# Side-chain swaps in a nanobody designed against a DUF6922 protein

The target is a DUF6922 domain-containing protein from Candidatus Levybacteria: MQKKNTTLPQFLRPYFWDVKFEDINIAKNPQFVLKRIIDRGDTKSLFWALTKFSLEDIRNIITTSRDLSPRTANFWAFVMGINPKQVPCLQKPYSRIPFGPFN

The starting binder is a 120-residue nanobody (VHH): EVQLVESGGGLVQPGGSLRLSCAASGFTSGIVSYAWFRQAPGKEREFVAESILGIITYYGASVVGRFTMSRDDSKNTVYLQMNSLRAEDTAVYYCAAGRFRRSVIEYDYWGQGTLVTVSS

A model of the two together, with the target as the first chain:
């Protein structure tokens, strides 16, 4: 269950440079927030996101989004056991990032 | 800021078993992955096992089916249960810990290693 009526913690501000940080929250912008964190975040931001979002929320982003970096899509597809053919960001002209760990 | 200390290595006969431990201390809340690597004399370091986010554990082809990695988060300790040991398993075994950075795991923290010798 997502936490209601929350602004983002201040340590996330560097990841949201292109918007007014105070206008974003997980109730209004859940996919935008989660997508930015999985695409650009660090360990701390990822663990925070997992307190607010489920692994299924991440799976849904990975299997439907077309604007994640290939590196992000590859990592989460591997970790969650998702067939790469079900991942739109791995279907475009491929950047030659190997599928699997250690990339 | 993360220290890893391996233990449990020693001399064992072929077919025997050993359990390695890796105790982590310091800022362990930032760690998303633990791995075991090994290095035999004169050889390159070889991947043995990796546990990512508690979601997946992956094993090297030479050890799959014989080695089992596990974690006890309450003790900040990972284990490597090694069964059906062979002479070619002789190596220094290293524990490594990784952080999540821009969709990759970077193994920045390494222990000093524990020697496993499999010999009759």
């Amino acid at each position: 269950m997502q936490k209601k009526n929350t602004t983002l913690p201040q340590f996330l501000r560097p990841y949201f440079w292109d918007v007014k940080f105070e206008d974003i929250n997980i109730a209004k912008n859940p996919q935008f927030v989660l997508k930015r964190i999985i695409d650009r975040g660090d360990t701390k931001s990822l663990f925070w996101a997992l307190t607010k979002f489920s692994l299924e929320d991440i799976r849904n982003i990975i299997t439907t989004s077309r604007d994640l970096s290939p590196r992000t899509a590859n990592f989460w597809a591997f970790v969650m056991g998702i067939n790469p053919k079900q991942v739109p960001c791995l279907q475009k002209p491929y950047s030659r990032i190997p599928f699997g760990p250690f990339n | 800021e993360v220290q890893l200390v391996e233990s449990g290595g020693g001399l064992v006969q072929p077919g025997g078993s050993l359990r390695l431990s890796c105790a982590a201390s310091g800022f362990t809340s930032g760690i998303v992955s633990y791995a075991w690597f090994r290095q035999a004399p004169g050889k390159e370091r070889e991947f043995v096992a990796e546990s990512i986010l508690g979601i997946i554990t992956y094993y090297g082809a030479s050890v799959v089916g014989r080695f089992t990695m596990s974690r006890d988060d309450s003790k900040n300790t990972v284990y490597l249960q090694m069964n059906s040991l062979r002479a070619e398993d002789t190596a220094v075994y290293y524990c490594a810990a990784g952080r999540f950075r821009r969709s990759v795991i970077e193994y920045d923290y390494w222990g000093q290693g524990t020697l496993v010798t499999v010999s009759s």

The site is mostly helical. It combines nonpolar target residues, including L46, F47, L50, L55, F75, W76, F78, V79 and M80, with a more polar region formed by D39 to K44, R71 and T72. Numbering runs sequentially along each chain and follows no antibody scheme. All structures and changes in binding described here are predictions, not measurements.

Each variant is built on, and compared with, the best design so far, called the template. The first template is the starting binder, which cannot be placed reliably on the target.

## The binder's CDR2 and CDR3 loops

For this binder, combining I55D in CDR2 with R102D and Y107Q in CDR3 is predicted to hinder binding. The swaps make the loops more acidic and less hydrophobic. Neither design has a dependable pose, so contacts cannot explain the difference, and the template stays.

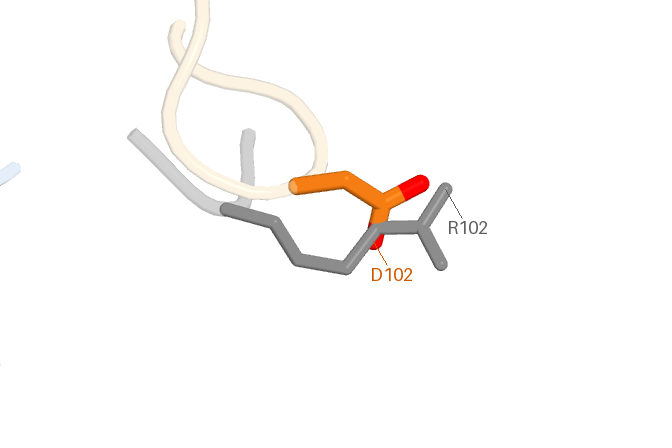
Binder swap R102D, with the old binder laid onto the new pose, shows the old side chain in gray and the new in orange, while target residues, blue in close-ups, are too distant to be drawn. These views use one predicted model apiece and draw its polar contacts as dashes; the description keeps to bonds found in a majority of the models.

If I56T in CDR2 and F100R and S103T in CDR3 are introduced, binding is expected to weaken. Two hydrophobic side chains give way to polar or charged ones, but the binder's position remains uncertain and no single swap can be blamed. The variant is dropped.

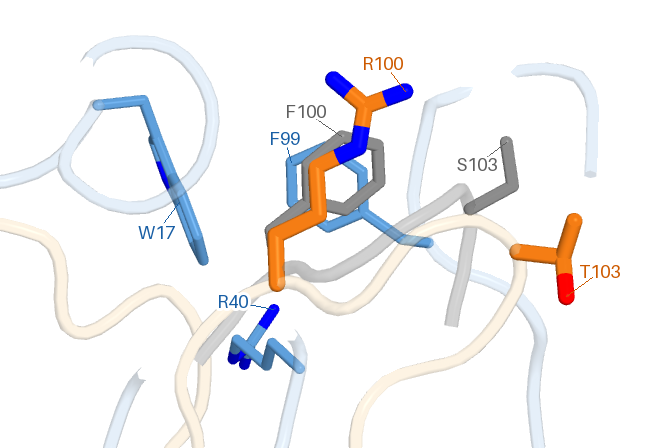
Binder swaps F100R and S103T appear with target W17, R40 and F99, the old binder laid onto the new pose.

When F100I alone enters the template, predicted binding improves. The binder now has a well-defined pose, in which I100 lies against target D42, T43, L46 and F75 while its backbone hydrogen-bonds to T43. Isoleucine plausibly fits this spot better than a bulky ring, supplying nonpolar contact while letting the backbones meet. F100I is carried forward.

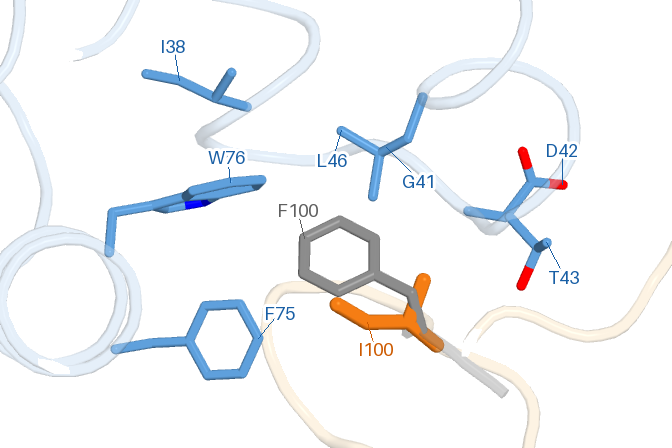
Binder swap F100I is shown among target residues including D42, T43, L46 and F75.

## The loops facing target G41 to F47 and T72 to V79

Swapping in G30S, L53F and I105V leaves a weaker predicted binder, with no reliable placement. In the template, binder G30 in CDR1 grazes target T43, binder L53 rests on target F47 and W76, and binder I105 meets target F75. Enlarging one hydrophobic side chain and shortening another may spoil the fit to these rings, although the swaps are not tested separately.

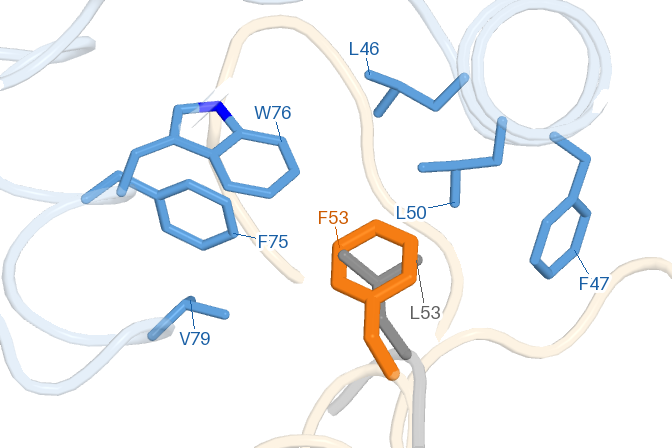
Binder swap L53F is shown with nearby target residues, including F47, F75 and W76.

Together, I55F, R101W and R102S are predicted to hinder binding severely, and the pose becomes uncertain. In the template, binder I55 contacts target L55 and V79, and binder R101 only brushes target G41 and D42. Binder R102 lies along target R40, despite their like charges, and forms a backbone hydrogen bond with target G41. Removing both arginines may be costly near the target's acidic D39 and D42.

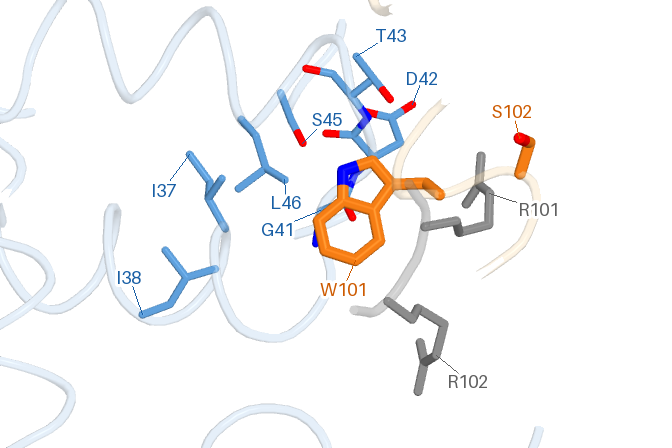
Binder swaps R102S and R101W, laid onto the earlier design's pose, appear with target residues including G41, D42 and T43.

If G30Y, R101N and R102V are introduced, modelled binding weakens and the binder loses its defined position. The same arginines are removed, and a large ring replaces the glycine beside target T43. Either crowding or lost charge could contribute. The template is unchanged.

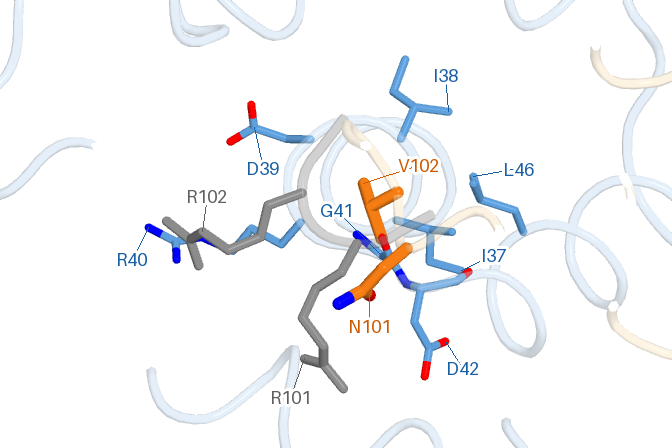
Binder swaps R102V and R101N, laid onto the earlier design's pose, appear with target residues including D39, R40, G41 and D42.

When G30L, I55N and I100S enter the template, predicted binding is greatly weakened and no dependable pose remains. Serine offers little of the surface that binder I100 presents to target L46 and F75, and asparagine is a poor chemical match for target L55 and V79. Lost hydrophobic contact is a likely cause, though the leucine also adds bulk near target T43.

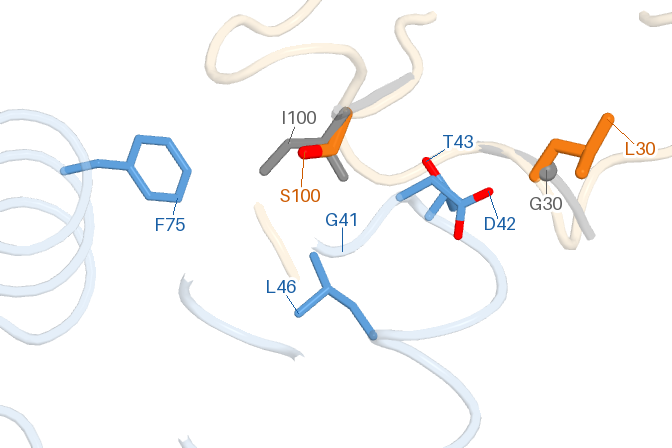
Binder swaps I100S and G30L, laid onto the earlier design's pose, appear with target G41, D42, T43, L46 and F75.

Swapping in R101S alone gives a much weaker predicted binder that cannot be placed with confidence. The arginine's marginal contact with target G41 and D42 does not explain so large a loss. It may support the shape of CDR3 or attract the nearby acidic residues from a distance. Binder R101 stays, and its removal may partly account for the earlier losses involving this position.

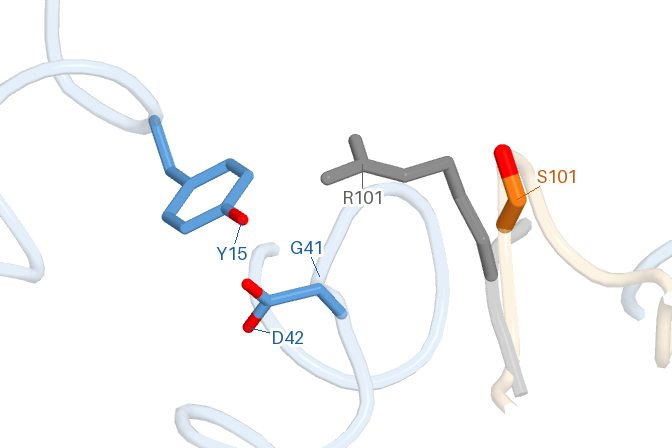
Binder swap R101S is shown with target Y15, G41 and D42.

For this binder, V32W with R101Y and S103E strongly hinders computed binding and leaves the pose unresolved. In the template, binder V32 sits on target F47, while binder S103 hydrogen-bonds to target T72 and lies against F75. Both sites may lack room for larger residues, but losing binder R101 could be enough to explain the result.

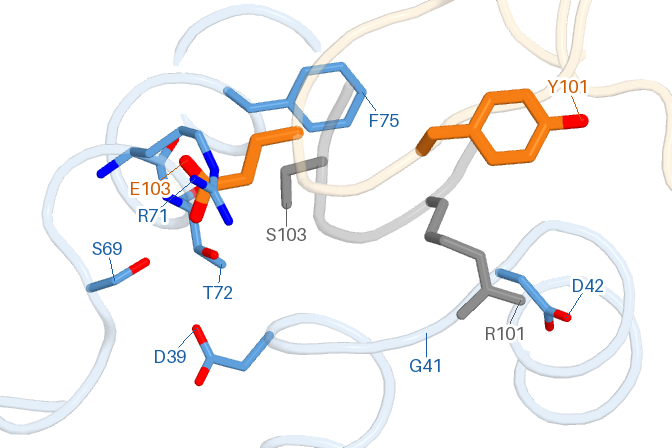
Binder swaps S103E and R101Y, laid onto the earlier design's pose, appear with target residues including D42, R71, T72 and F75.

## The tip of CDR2 and the neighbouring loops

If I55W is introduced, binding is predicted to improve. The isoleucine contacts target L55 and V79, whereas the tryptophan contacts target L55 and W76. Binder L53 meanwhile loses its own contact with target W76. The broad indole ring probably covers this hydrophobic patch more fully, and W55 joins I100 in the template.

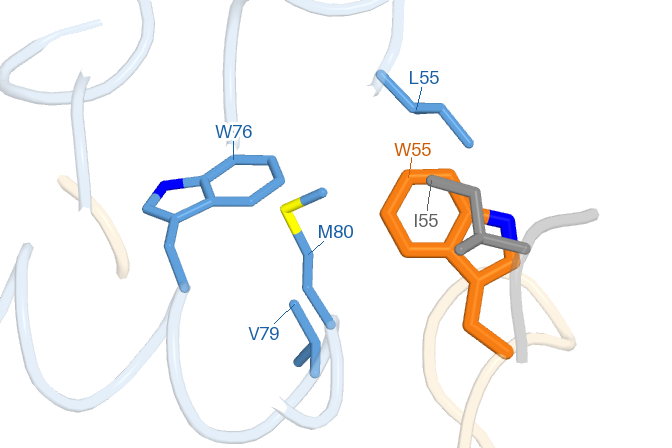
Binder swap I55W is shown with target L55, W76, V79 and M80.

When I31Y, V32L and S103Y are introduced, predicted binding falls sharply and the placement becomes unreliable. In the template, binder I31 skims target F47, and binder V32 rests on target T43 and F47. Binder S103 hydrogen-bonds to target T72 and the backbone of target I38. A tyrosine seems too large for that niche, although all three swaps add bulk. None is kept.

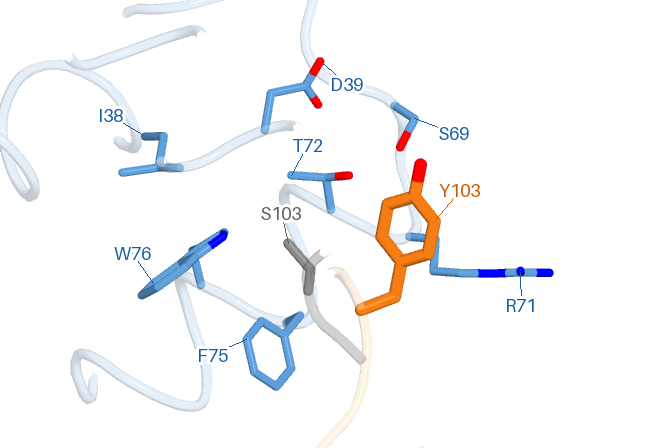
Binder swap S103Y is shown among target residues including I38, T72 and F75.

Swapping in I56L leaves a binder predicted to be about equally good. Leucine meets target F78 and V79 just as isoleucine does, and binder L53 regains contact with target W76. This surface appears to accept either branching pattern, and the template keeps I56.

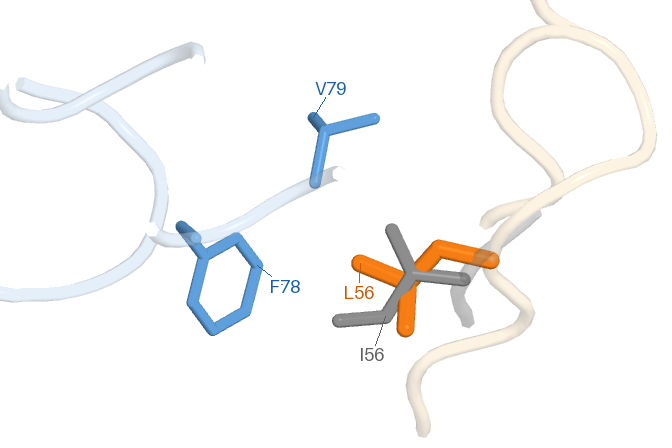
Binder swap I56L is shown with target F78 and V79.

## The polar region around target R40 and K44

For this binder, the combination of I31P, R102H and E106S is predicted to help binding. Binder H102 keeps the contact with target R40 and the backbone hydrogen bond to G41, without placing a full positive charge there. Binder P31, like the isoleucine, only skims target F47, and neither residue at binder position 106 makes a lasting contact. Binder L53 again reaches target W76. Reduced repulsion or altered loop shape could explain the gain, and all three swaps are carried forward.

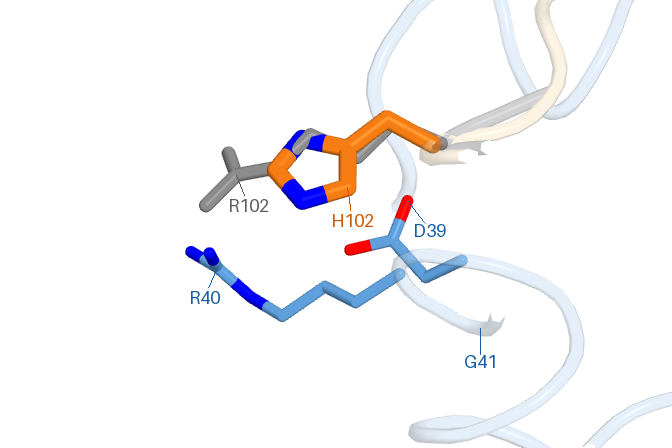
Binder swap R102H is shown with target D39, R40 and G41.

If S29E, H102R and S103T are introduced, modelled binding improves. Binder S29 only grazes target T43 and K44, whereas E29 settles against the oppositely charged K44. Binder T103 stays against target T72 and F75 but trades the serine's hydrogen bonds for a backbone hydrogen bond to target R71. Binder I52 loses contact with target F75.

This variant becomes the template even though R102 restores the like-charge pairing with target R40. That pairing is evidently tolerable, but the gain cannot be assigned to one swap.

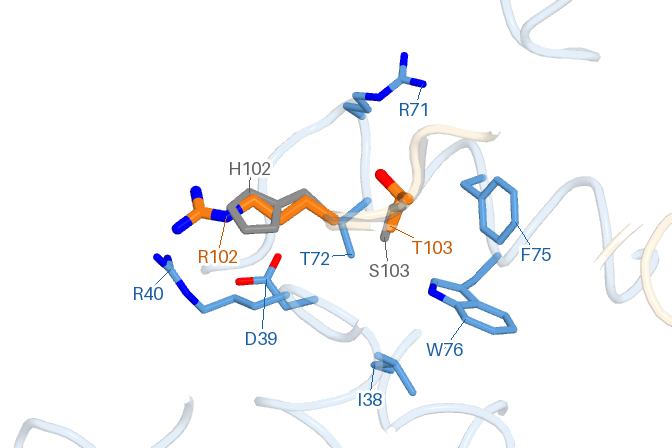
Binder swaps S103T and H102R are shown with target residues including R40, R71, T72 and F75.

When P31G, I56F and R102Y enter the template, predicted binding is much weakened and the pose is no longer defined. Glycine may loosen CDR1 near target F47. The new rings may fit poorly where binder I56 meets target F78 and V79, or where binder R102 meets target R40. The variant is set aside.

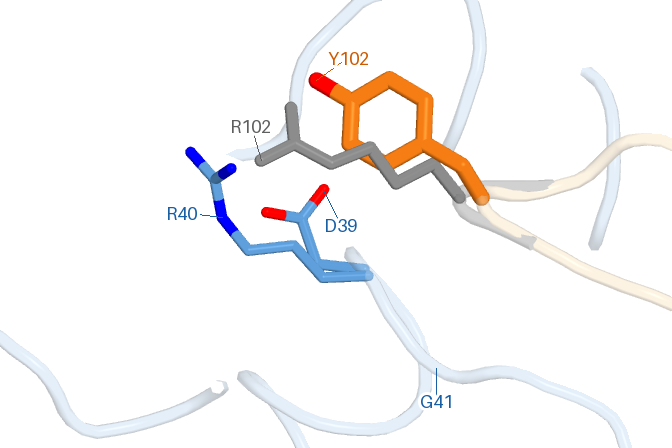
Binder swap R102Y is shown with target D39, R40 and G41.

## The nonpolar face around target F47, F75 and F78

Swapping in L53D, I105S and Y107E yields a far weaker predicted binder with no trustworthy placement. In the template, binder L53 covers target F47 and W76 and binder I105 covers target F75, while binder Y107 has no steady partner. Setting charged or polar groups against these rings probably sacrifices hydrophobic contact, and burying an aspartate is generally costly.

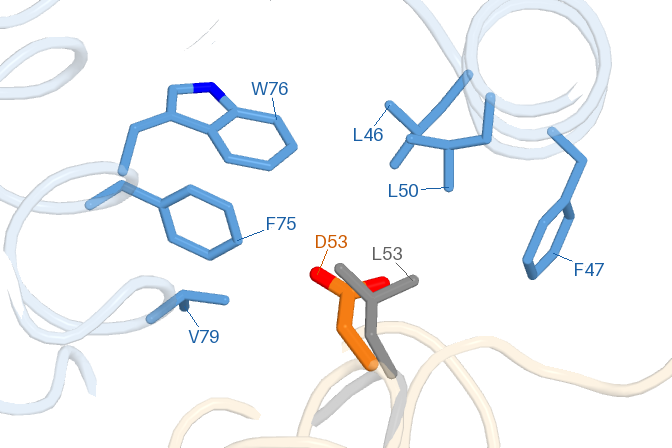
Binder swap L53D, laid onto the earlier design's pose, appears with target residues including F47, F75 and W76.

On its own, I100R is predicted to hinder binding severely. Binder I100 fits against target D42, T43 and F75, but with arginine there the binder has no reliable pose. A long, charged side chain probably cannot occupy this space while preserving the backbone hydrogen bonding to target T43. The template is retained.

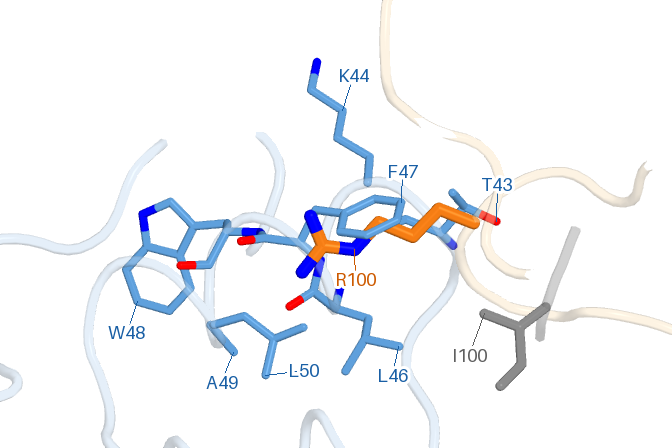
Binder swap I100R, laid onto the earlier design's pose, appears with target residues including T43, K44, L46 and F47.

If I56F alone is introduced, binding is expected to weaken. The ring still touches target F78 but no longer V79, and binder Y58 loses target P101. New contacts, from binder L53 to target L46 and from binder R99 to target T43, do not compensate. The larger residue seems to shift the interface in a way leucine does not, and it is not adopted.

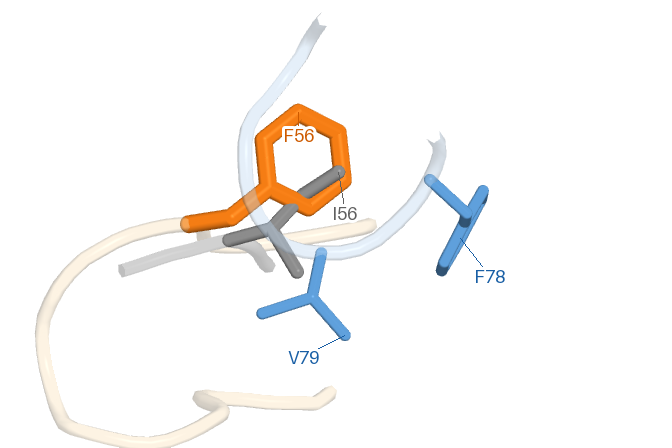
Binder swap I56F is shown with target F78 and V79.

When I100V enters the template, computed binding is weakened. Valine keeps the contacts with target D42 and T43, including the backbone hydrogen bonding, but falls short of target F75. Binder T103 also loses its hydrogen bond to target R71. Isoleucine's extra carbon appears to supply useful reach, so I100 stays.

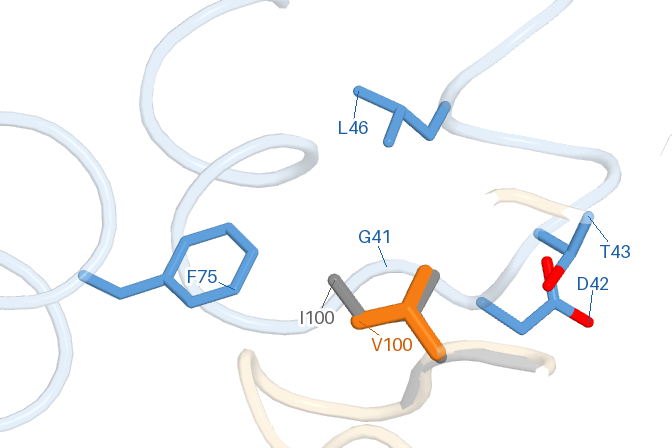
Binder swap I100V is shown with target G41, D42, T43, L46 and F75.

## The complete interface

The best design overall carries S29E, I31P, I55W, F100I, S103T and E106S, with binder position 102 back at its original arginine. It has a confidently modelled interface and is predicted to bind far better than the starting binder.

Its sequence is: EVQLVESGGGLVQPGGSLRLSCAASGFTEGPVSYAWFRQAPGKEREFVAESILGWITYYGASVVGRFTMSRDDSKNTVYLQMNSLRAEDTAVYYCAAGRIRRTVISYDYWGQGTLVTVSS

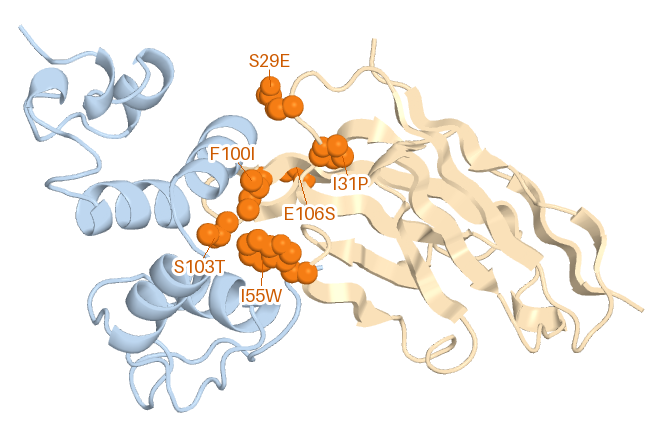
The whole final complex is shown with the target in pale blue, the binder in pale orange and the side chains that differ from the start as orange spheres.

The predictions favor a medium-sized aliphatic residue at binder position 100, reaching target F75 while its backbone pairs with target T43. Isoleucine does better there than phenylalanine or valine, and far better than arginine. Binder R101 is worth keeping despite its slight contact. Binder position 102 accepts arginine or histidine, both pairing with the backbone of target G41, and position 103 accepts a small serine or threonine against target T72 and F75. Binder V104 and I105 complete this loop's contacts on target R71 and F75, respectively.

In CDR2, the predictions favor hydrophobic side chains sized to each position. Tryptophan suits binder position 55, where it ends up against target L50, L55, V79 and M80. Binder position 56 prefers isoleucine or leucine to phenylalanine on target F78 and V79. Binder L53 covers target F47 and W76, binder I52 meets target V79, and binder Y58 rests on target F78 and P101 while hydrogen-bonding to target N103. In CDR1, binder V32 contacts target T43 and F47, and binder E29 lies against target K44, though its individual benefit is untested.

The clearest swaps to avoid are I100R and R101S, followed by I100V and I56F. On the less direct evidence of combined swaps, the predictions also disfavor polar residues at binder positions 53, 55 and 105, and bulky ones at 30, 32 and 103.